Biochemist: How does a nanobody grip a surface made mostly of loops, where charged side chains, polar groups and exposed backbone surround a short hydrophobic stretch of strand? That is the problem at this site on a phage tail protein from Enterobacteriaceae.

The target sequence is: MDNYPIGSPIPWPSTTPPPGYFLMAGQRFSCGSYPQLARAYPGCVLPDLRGVFIRGLDNGRGLDPGRSVLSYQGDQSNMTASTGGDLKGHHHGMTYYYPGPQEVRPKNVAFNYIVRAG

The starting nanobody is: QVQLQESGGGLVQAGGSLRLSCAASGSISSILVVDWDRQAPGKQRELVATINSGDDTKYADSVKGRFTISRDNAKNTVYLQMNSLKPEDTAVYYCNALIELSPDRQGLYWGQGTQVTVSS

In silico complex, binder last:
Amino acid sequence: MDNYPIGSPIPWPSTTPPPGYFLMAGQRFSCGSYPQLARAYPGCVLPDLRGVFIRGLDNGRGLDPGRSVLSYQGDQSNMTASTGGDLKGHHHGMTYYYPGPQEVRPKNVAFNYIVRAG
Amino acid sequence: QVQLQESGGGLVQAGGSLRLSCAASGSISSILVVDWDRQAPGKQRELVATINSGDDTKYADSVKGRFTISRDNAKNTVYLQMNSLKPEDTAVYYCNALIELSPDRQGLYWGQGTQVTVSS
């Protein structure tokens, strides 16, 4: 019962959390009913962790600068395209990257994130 | 047993309006989050709008300014008001919800979808 601090996201392999745990899906919770959870999330709103990865905060390392704890970062994806061809496409193209409709992602297995509420 | 039921879909001409409803039935304490997604033929399912119990909302860029999500706590129902509809809004619209069953018990539920068709 005391393996995780209240407020820590926990990977969970089903859509039904055990009693005493909440799915982390952007919902409000009662600050008064869950005072320990409110210390971790003082606005009494859980972050929505559905469909996202948790990334370590940069903390000045330079790999992801300008981030605040709990900030959201959207995907960044590119499509390759060739340029330099005429209507017949005979000469060549240089490969460019430009914004694409699909995110670039590593292979993954989806878990829900739950949090101990109190 | 908890069920989500979408309604309000149909055929409408471009520029028209529809209001979709997502009603939760069964023994529930409250609705915590509702998403409206849509899927057009041959396309991937996309998030359209979301609302939580504090009325925090987010919208897809493609519908921002035209669609409004809202909720009625007394009826356990969430609405999607769709104005200035375009043919590209044609899709099956699904609601899904995080529902509080009791104070520390939650579950995710999905509706079966409602068809919206926008003709030119």

Structural biologist: Every structure and binding verdict here is computed, not measured. Numbering runs sequentially along each chain, without an antibody scheme.

In the starting model, the binder's CDR1 rests against target Gln27 and forms a salt bridge to Arg50. CDR2 engages target Gly26 and Arg28, while CDR3 covers strand residues Phe22 and Leu23 and reaches Gly20 and Tyr34. Each trial is compared with the best design so far, the incumbent.

Biochemist: In the first trial, is changing the binder's aspartate 104 to methionine likely to strengthen binding?

Structural biologist: No, it is probably neutral. This CDR3 aspartate makes a backbone-to-backbone hydrogen bond with target Gly20. Methionine instead lies against Gly20 and Tyr34, and binder Pro103 loses its backbone hydrogen bond to Tyr34. The new packing may roughly offset the lost polar contacts. The starting design remains the incumbent.

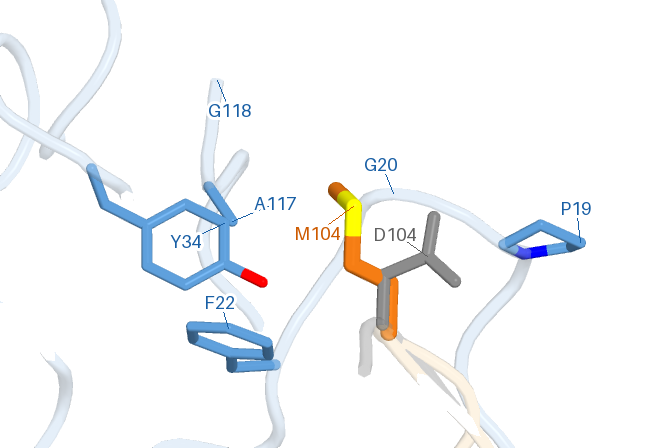
Aspartate 104 to methionine near target Gly20, Phe22 and Tyr34, with the old side chain gray, the new one orange and target residues blue. The close-ups each come from a single predicted structure, whose polar contacts are dashed; the text counts only contacts that most of the models share.

Biochemist: Is the valine 33 to isoleucine variant worth synthesizing if I want tighter binding?

Structural biologist: No, it is expected to bind worse. Val33, in CDR1, sits against target Gln27, and with isoleucine the complex cannot be modelled reliably. The substitution adds just one carbon, which suggests there is little spare room.

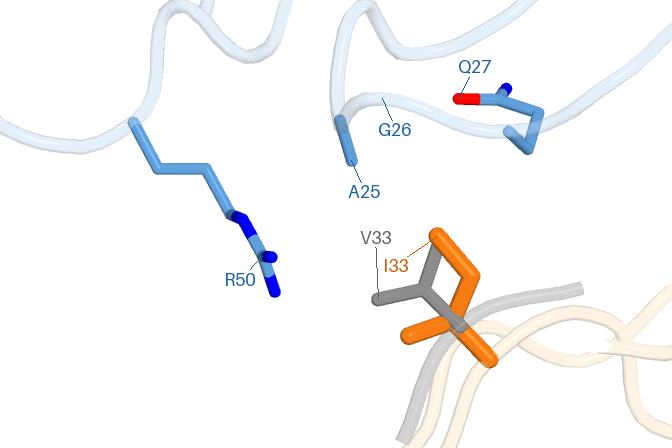
Valine 33 to isoleucine, with target Ala25, Gly26, Gln27 and Arg50.

Biochemist: How would you classify leucine 32 to valine: affinity-enhancing, affinity-reducing or neutral?

Structural biologist: Strongly affinity-reducing, by prediction. The binder's Leu32 also leans on target Gln27. The variant has no dependable placement, but I suspect that valine, shorter and branched next to the backbone, cannot reproduce leucine's fit.

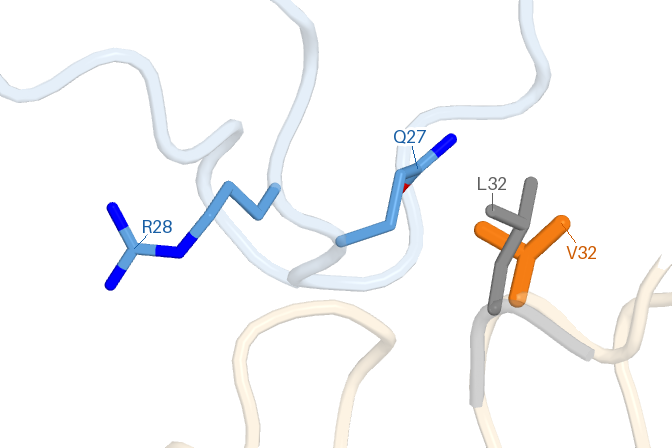
Leucine 32 to valine beside target Gln27 and Arg28.

Biochemist: Is glutamine 106 to tyrosine likely to strengthen binding?

Structural biologist: No, it probably weakens it greatly. Gln106, in CDR3, lies against target Phe22 and hydrogen-bonds to both Gln27 and the backbone of Leu23. The tyrosine variant's position is uncertain. A slim amide can donate and accept hydrogen bonds in a confined space, which a rigid ring presumably cannot match here.

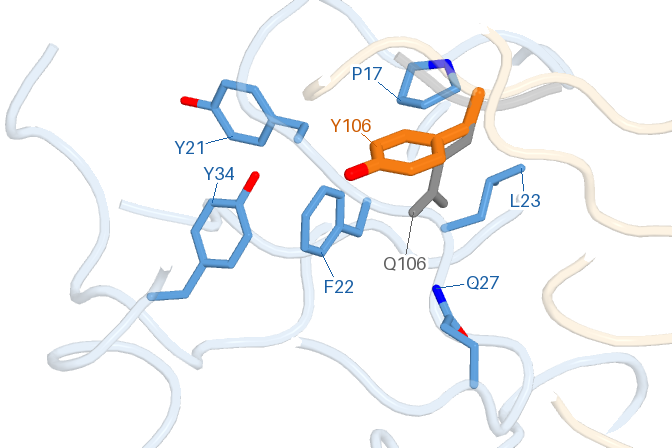
Glutamine 106 to tyrosine, laid onto the earlier design's pose, with target Phe22, Leu23 and Gln27.

Biochemist: Would valine 33 to tyrosine be worth making?

Structural biologist: No, it is predicted to bind far worse. No trustworthy arrangement replaces valine's contact with target Gln27. If isoleucine is already too large, an aromatic ring would plausibly crowd this spot even more.

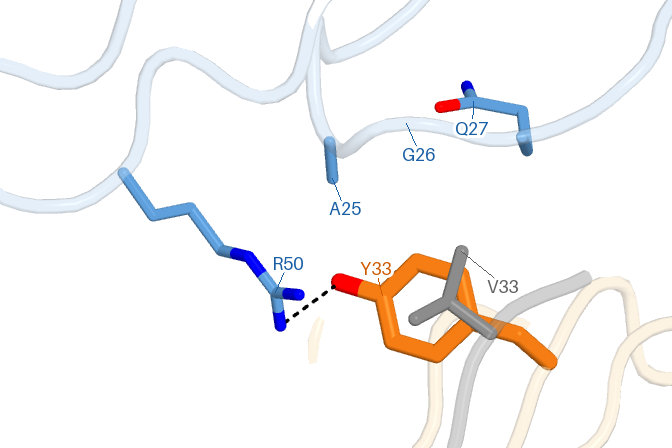
Valine 33 to tyrosine, with target Ala25, Gly26, Gln27 and Arg50.

Biochemist: Where would you class serine 53 to methionine?

Structural biologist: As sharply affinity-reducing in the prediction. Ser53, in CDR2, only grazes target Arg28, so lost contacts hardly explain it, and the variant's docking is unresolved. A long, greasy side chain may suit this polar edge poorly.

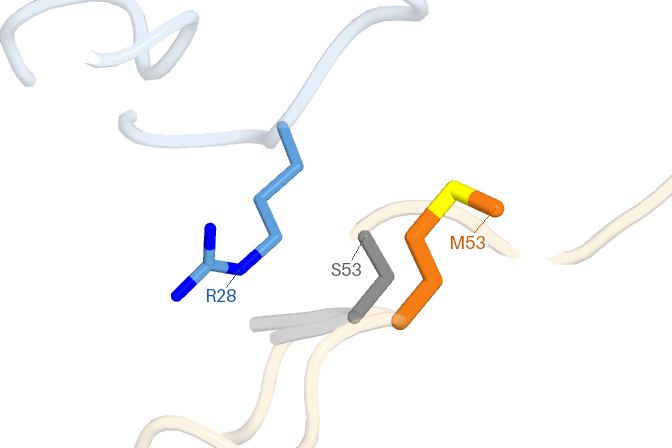
Serine 53 to methionine next to target Arg28.

Biochemist: Should asparagine 52 to threonine tighten binding?

Structural biologist: No, it probably loosens it considerably. Asn52, also in CDR2, hydrogen-bonds to the backbone of target Gly26. There is no reliable model with threonine, but its shorter side chain may give up that bond without reaching anything else.

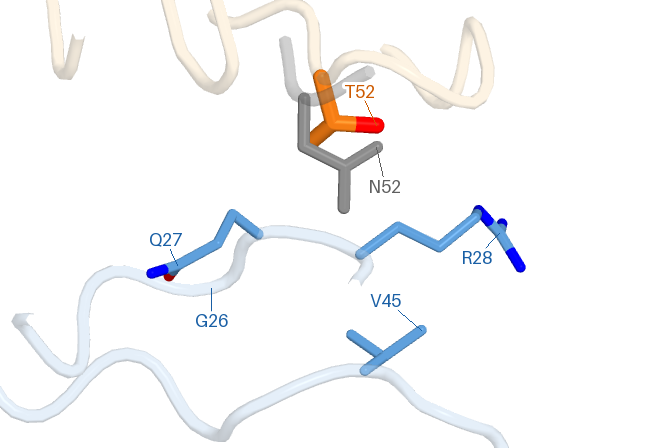
Asparagine 52 to threonine, with target Gly26, Gln27, Arg28 and Val45.

Biochemist: Does arginine 105 to histidine merit synthesis?

Structural biologist: No, its predicted binding is weaker. This CDR3 arginine merely brushes target Pro19, and the histidine variant settles into no convincing complex. The contacts don't account for the decline.

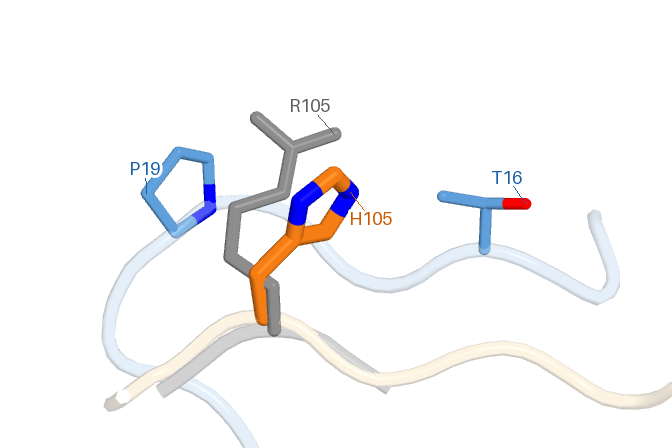
Arginine 105 to histidine near target Thr16 and Pro19.

Biochemist: Is aspartate 56 to asparagine enhancing, reducing or neutral?

Structural biologist: It is predicted to reduce affinity substantially. Asp56, in CDR2, forms a salt bridge with target Arg28. Asparagine keeps the shape but removes the charge, so I infer that this incumbent benefits from the attraction, although the variant's own contacts are unclear.

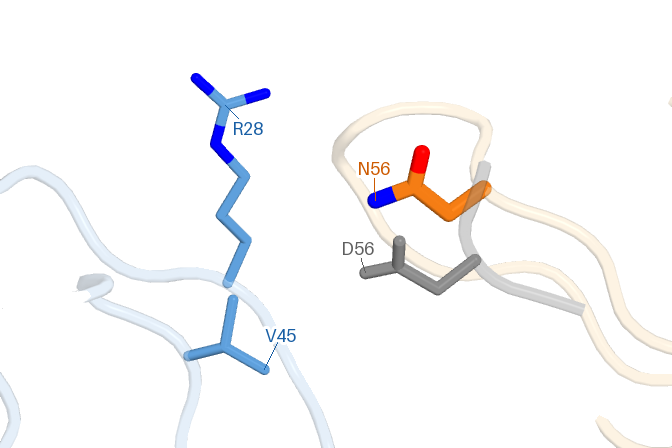
Aspartate 56 to asparagine, with target Arg28 and Val45.

Biochemist: Is leucine 32 to phenylalanine likely to improve binding?

Structural biologist: No, it probably weakens it, and the variant cannot be placed with confidence. Both a smaller and a larger hydrophobic residue fall short of leucine, so the contact with target Gln27 seems to depend on shape as well as hydrophobicity.

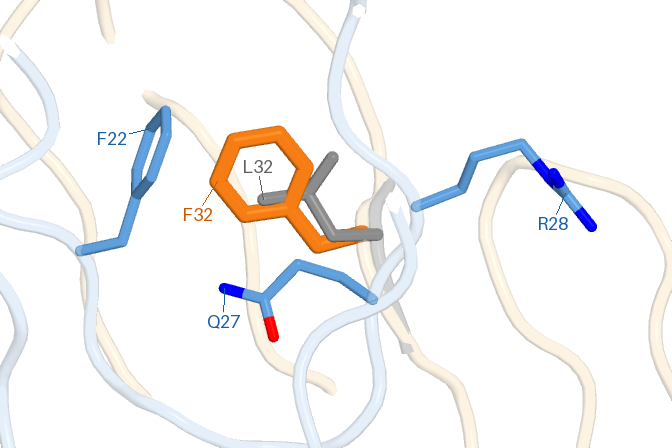
Leucine 32 to phenylalanine, with target Phe22, Gln27 and Arg28.

Biochemist: Is valine 33 to histidine a variant worth making?

Structural biologist: No, expect much weaker binding. Histidine could in principle hydrogen-bond to target Gln27, where valine only touches it, but no credible complex emerges. A polar ring appears no easier to accommodate than the other enlargements.

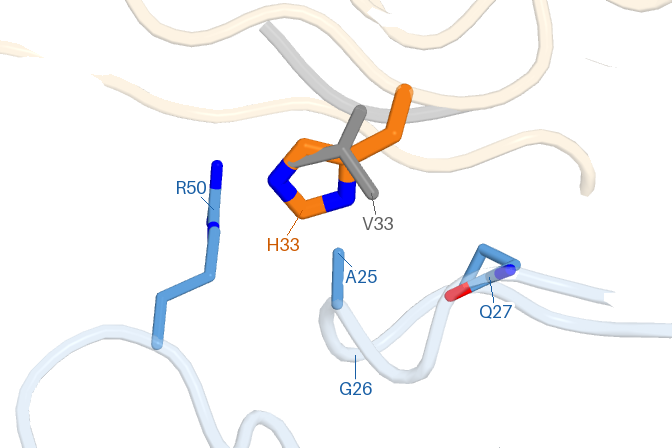
Valine 33 to histidine, with target Ala25, Gly26, Gln27 and Arg50.

Biochemist: How do you classify glycine 54 to aspartate?

Structural biologist: As heavily affinity-reducing, according to the prediction. Gly54, in CDR2, is at the fringe of target Arg28. An acid might seem a natural partner for arginine, yet the variant has no well-defined binding mode. Glycine permits backbone angles that other residues resist, and this loop may need them.

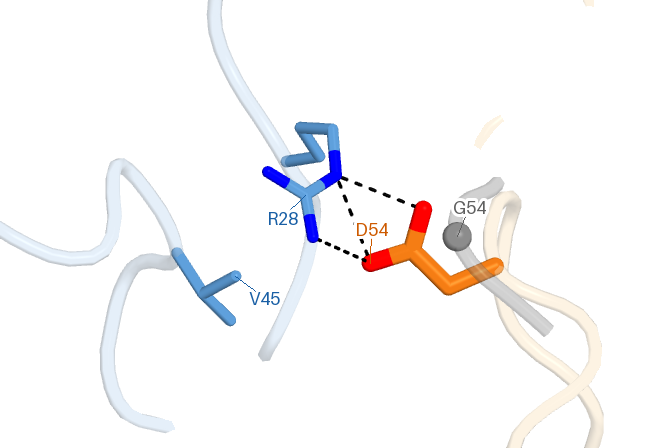
Glycine 54 to aspartate near target Arg28 and Val45.

Biochemist: Is glycine 54 to alanine likely to strengthen binding?

Structural biologist: No, it probably weakens it, though less than aspartate does. The placement against target Arg28 is again doubtful. Even a methyl group is costly, which fits a need for glycine's flexibility or small size.

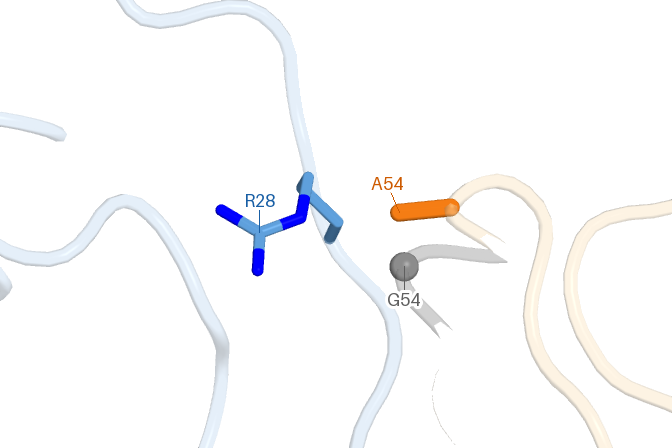
Glycine 54 to alanine beside target Arg28.

Biochemist: Is asparagine 52 to tyrosine worth synthesizing?

Structural biologist: Yes, likely worth it, as predicted binding improves. The hydrogen bond to target Gly26 gives way to a ring that lies against Gly26 and Asp48, with a hydrogen bond to Asp48. Tyrosine seems to supply reach that threonine lacks.

Elsewhere, binder Ser53 gains a hydrogen bond to the backbone of target Arg28, and framework Trp110 meets target Thr15. The binder's Asp56 loses its salt bridge, so that pairing appears dispensable in this arrangement. The Tyr52 variant becomes the incumbent.

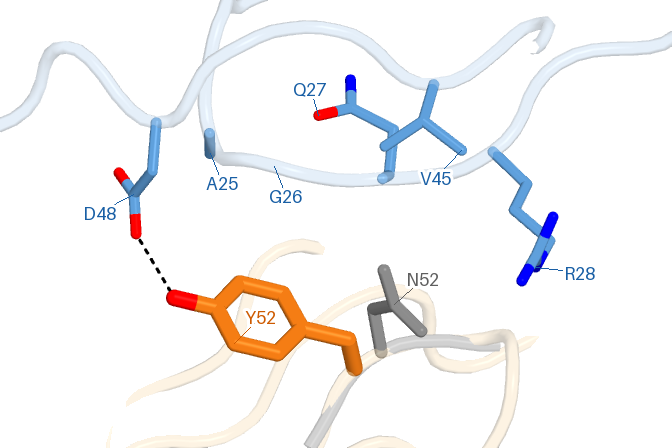
Asparagine 52 to tyrosine, with target Gly26, Gln27, Arg28 and Asp48.

Biochemist: On that background, which class does valine 33 to proline fall into?

Structural biologist: Affinity-reducing, and by a wide predicted margin. Val33 now contacts target Ala25 as well as Gln27, while the proline variant yields no dependable structure. Proline is compact, so size is probably not the only constraint. It lacks a backbone NH and may distort CDR1.

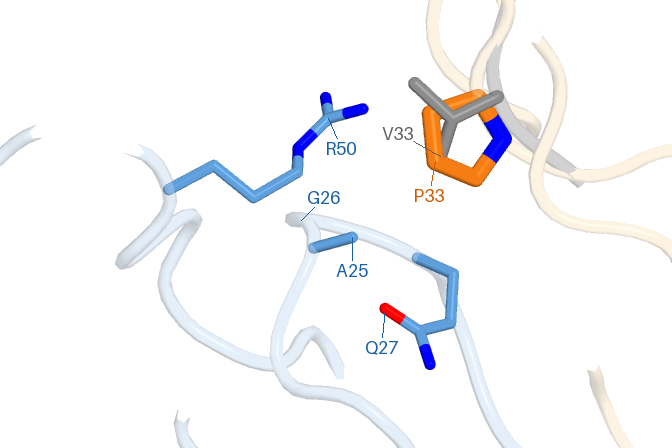
Valine 33 to proline, with target Ala25, Gly26, Gln27 and Arg50.

Biochemist: Is glycine 107 to tyrosine likely to strengthen binding?

Structural biologist: Yes, likely by a lot. Gly107, in CDR3, scarcely reaches target Thr15, whereas tyrosine rests against Thr16, plausibly covering surface that glycine leaves open.

Nearby contacts shift too. Binder Asp104 now lies against target Tyr34 and hydrogen-bonds to it, giving up its backbone bond with Gly20. Binder Pro103 loses its bond to Tyr34, and Gln106 its bond to the target's Leu23 backbone. The gain may therefore reflect both the ring and a reseated loop. Tyr107 joins Tyr52 in the incumbent.

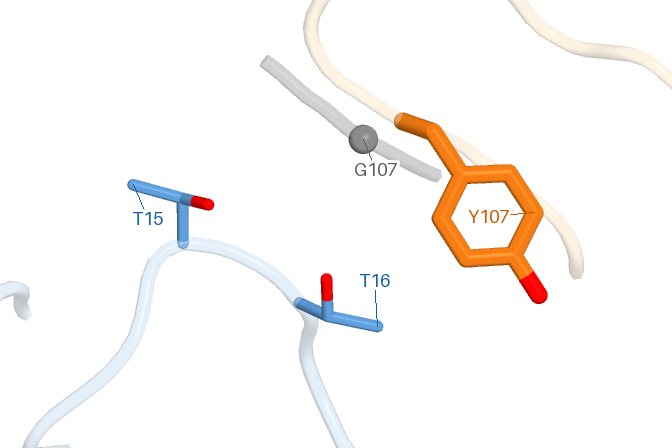
Glycine 107 to tyrosine, with target Thr15 and Thr16.

Biochemist: Would serine 53 to asparagine be worth synthesizing for tighter binding?

Structural biologist: Yes, likely so, since it is predicted to bind better. Serine and asparagine both sit against target Arg28 and hydrogen-bond to its backbone, so the contacts alone don't explain the gain. The amide may simply make that bond with better geometry. Asn53 is carried forward with both tyrosines.

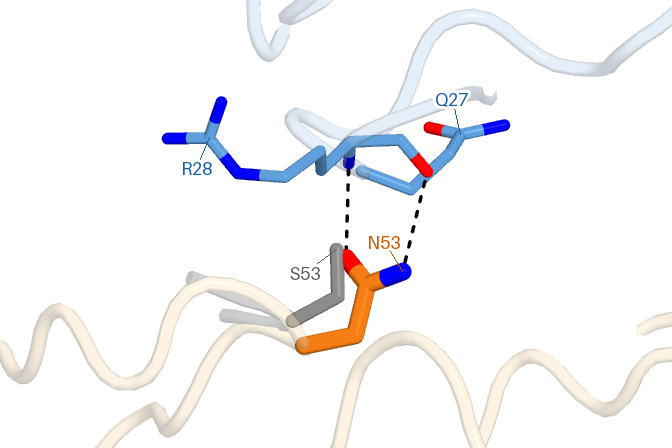
Serine 53 to asparagine beside target Gln27 and Arg28.

Biochemist: How would you classify leucine 98 to methionine?

Structural biologist: As affinity-reducing in the model. Leu98, in CDR3, nestles against target Leu23 and Gln27. Methionine keeps those contacts and adds Ala25, so touching more of the target is evidently not enough. Perhaps branched leucine fits more snugly and gives up less flexibility. Leucine stays.

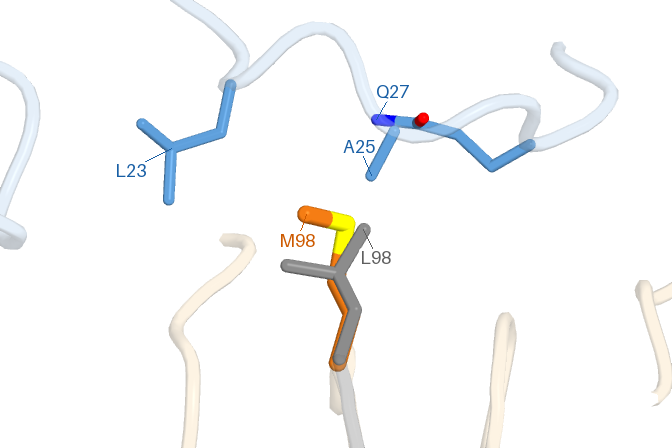
Leucine 98 to methionine, with target Leu23, Ala25 and Gln27.

Biochemist: Is asparagine 53 to tyrosine likely to strengthen binding?

Structural biologist: No, it probably weakens it severely. Tyrosine loses the hydrogen bond to the backbone of target Arg28 and only skims that residue. Binder Tyr107 also loses a contact it has with target Pro17 in the incumbent. Taken with the methionine result, this suggests that position 53 needs a small polar side chain. The incumbent stands.

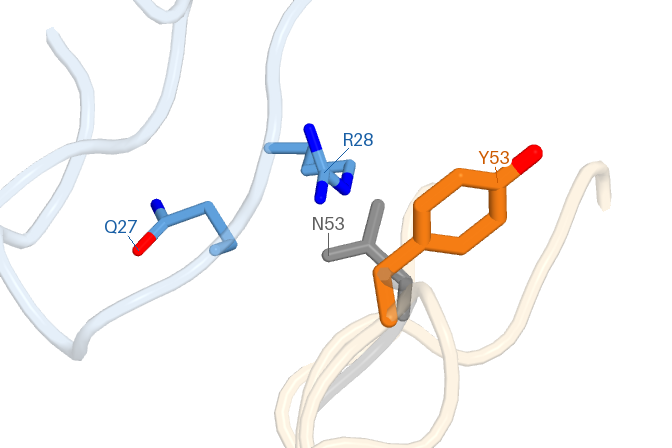
Asparagine 53 to tyrosine beside target Gln27 and Arg28.

Biochemist: Which design is best overall?

Structural biologist: The one combining asparagine 52 to tyrosine, serine 53 to asparagine and glycine 107 to tyrosine. It is predicted to bind far better than the start, and its interface is confidently modelled.

Its sequence is: QVQLQESGGGLVQAGGSLRLSCAASGSISSILVVDWDRQAPGKQRELVATIYNGDDTKYADSVKGRFTISRDNAKNTVYLQMNSLKPEDTAVYYCNALIELSPDRQYLYWGQGTQVTVSS

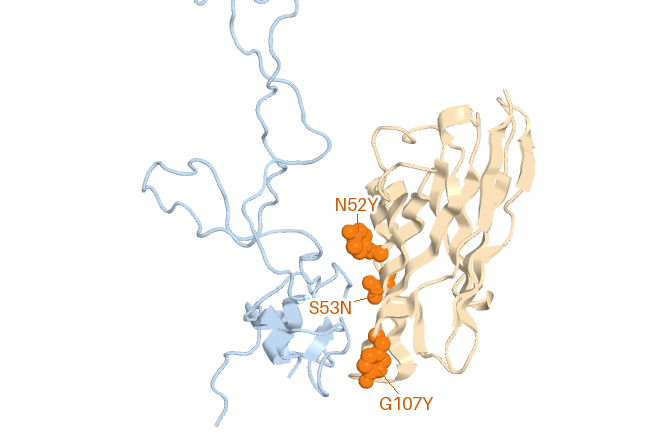
The whole final complex, with the target pale blue, the binder pale orange and the side chains that differ from the start as orange spheres.

Biochemist: So what does this target want from a binder?

Structural biologist: The predictions favor a closely fitted center. Binder Leu32, Val33 and Leu98 surround target Gln27, and Gln106 hydrogen-bonds to it while lying against Phe22. Binder Leu98 and Leu108 cover target Leu23, and Asp35 pairs with target Arg50, though positions 35 and 108 are untested.

Around that center, they favor tyrosine at binder position 52 to reach target Asp48, a small amide at 53 for the Arg28 backbone, and tyrosine at 107 against Thr16 and Pro17, with Trp110 meeting Thr15 nearby. Binder Asp104 engages target Tyr34, although methionine looks equivalent there in the starting design.

They argue against reshaping the binder's aliphatic residues at 32, 33 and 98, replacing Gln106 with a ring, or putting bulk at 53. On the starting background, they also favor keeping Gly54, Asp56 and Arg105. Added size appears to pay where it reaches uncovered target surface, and to cost where the fit is already close.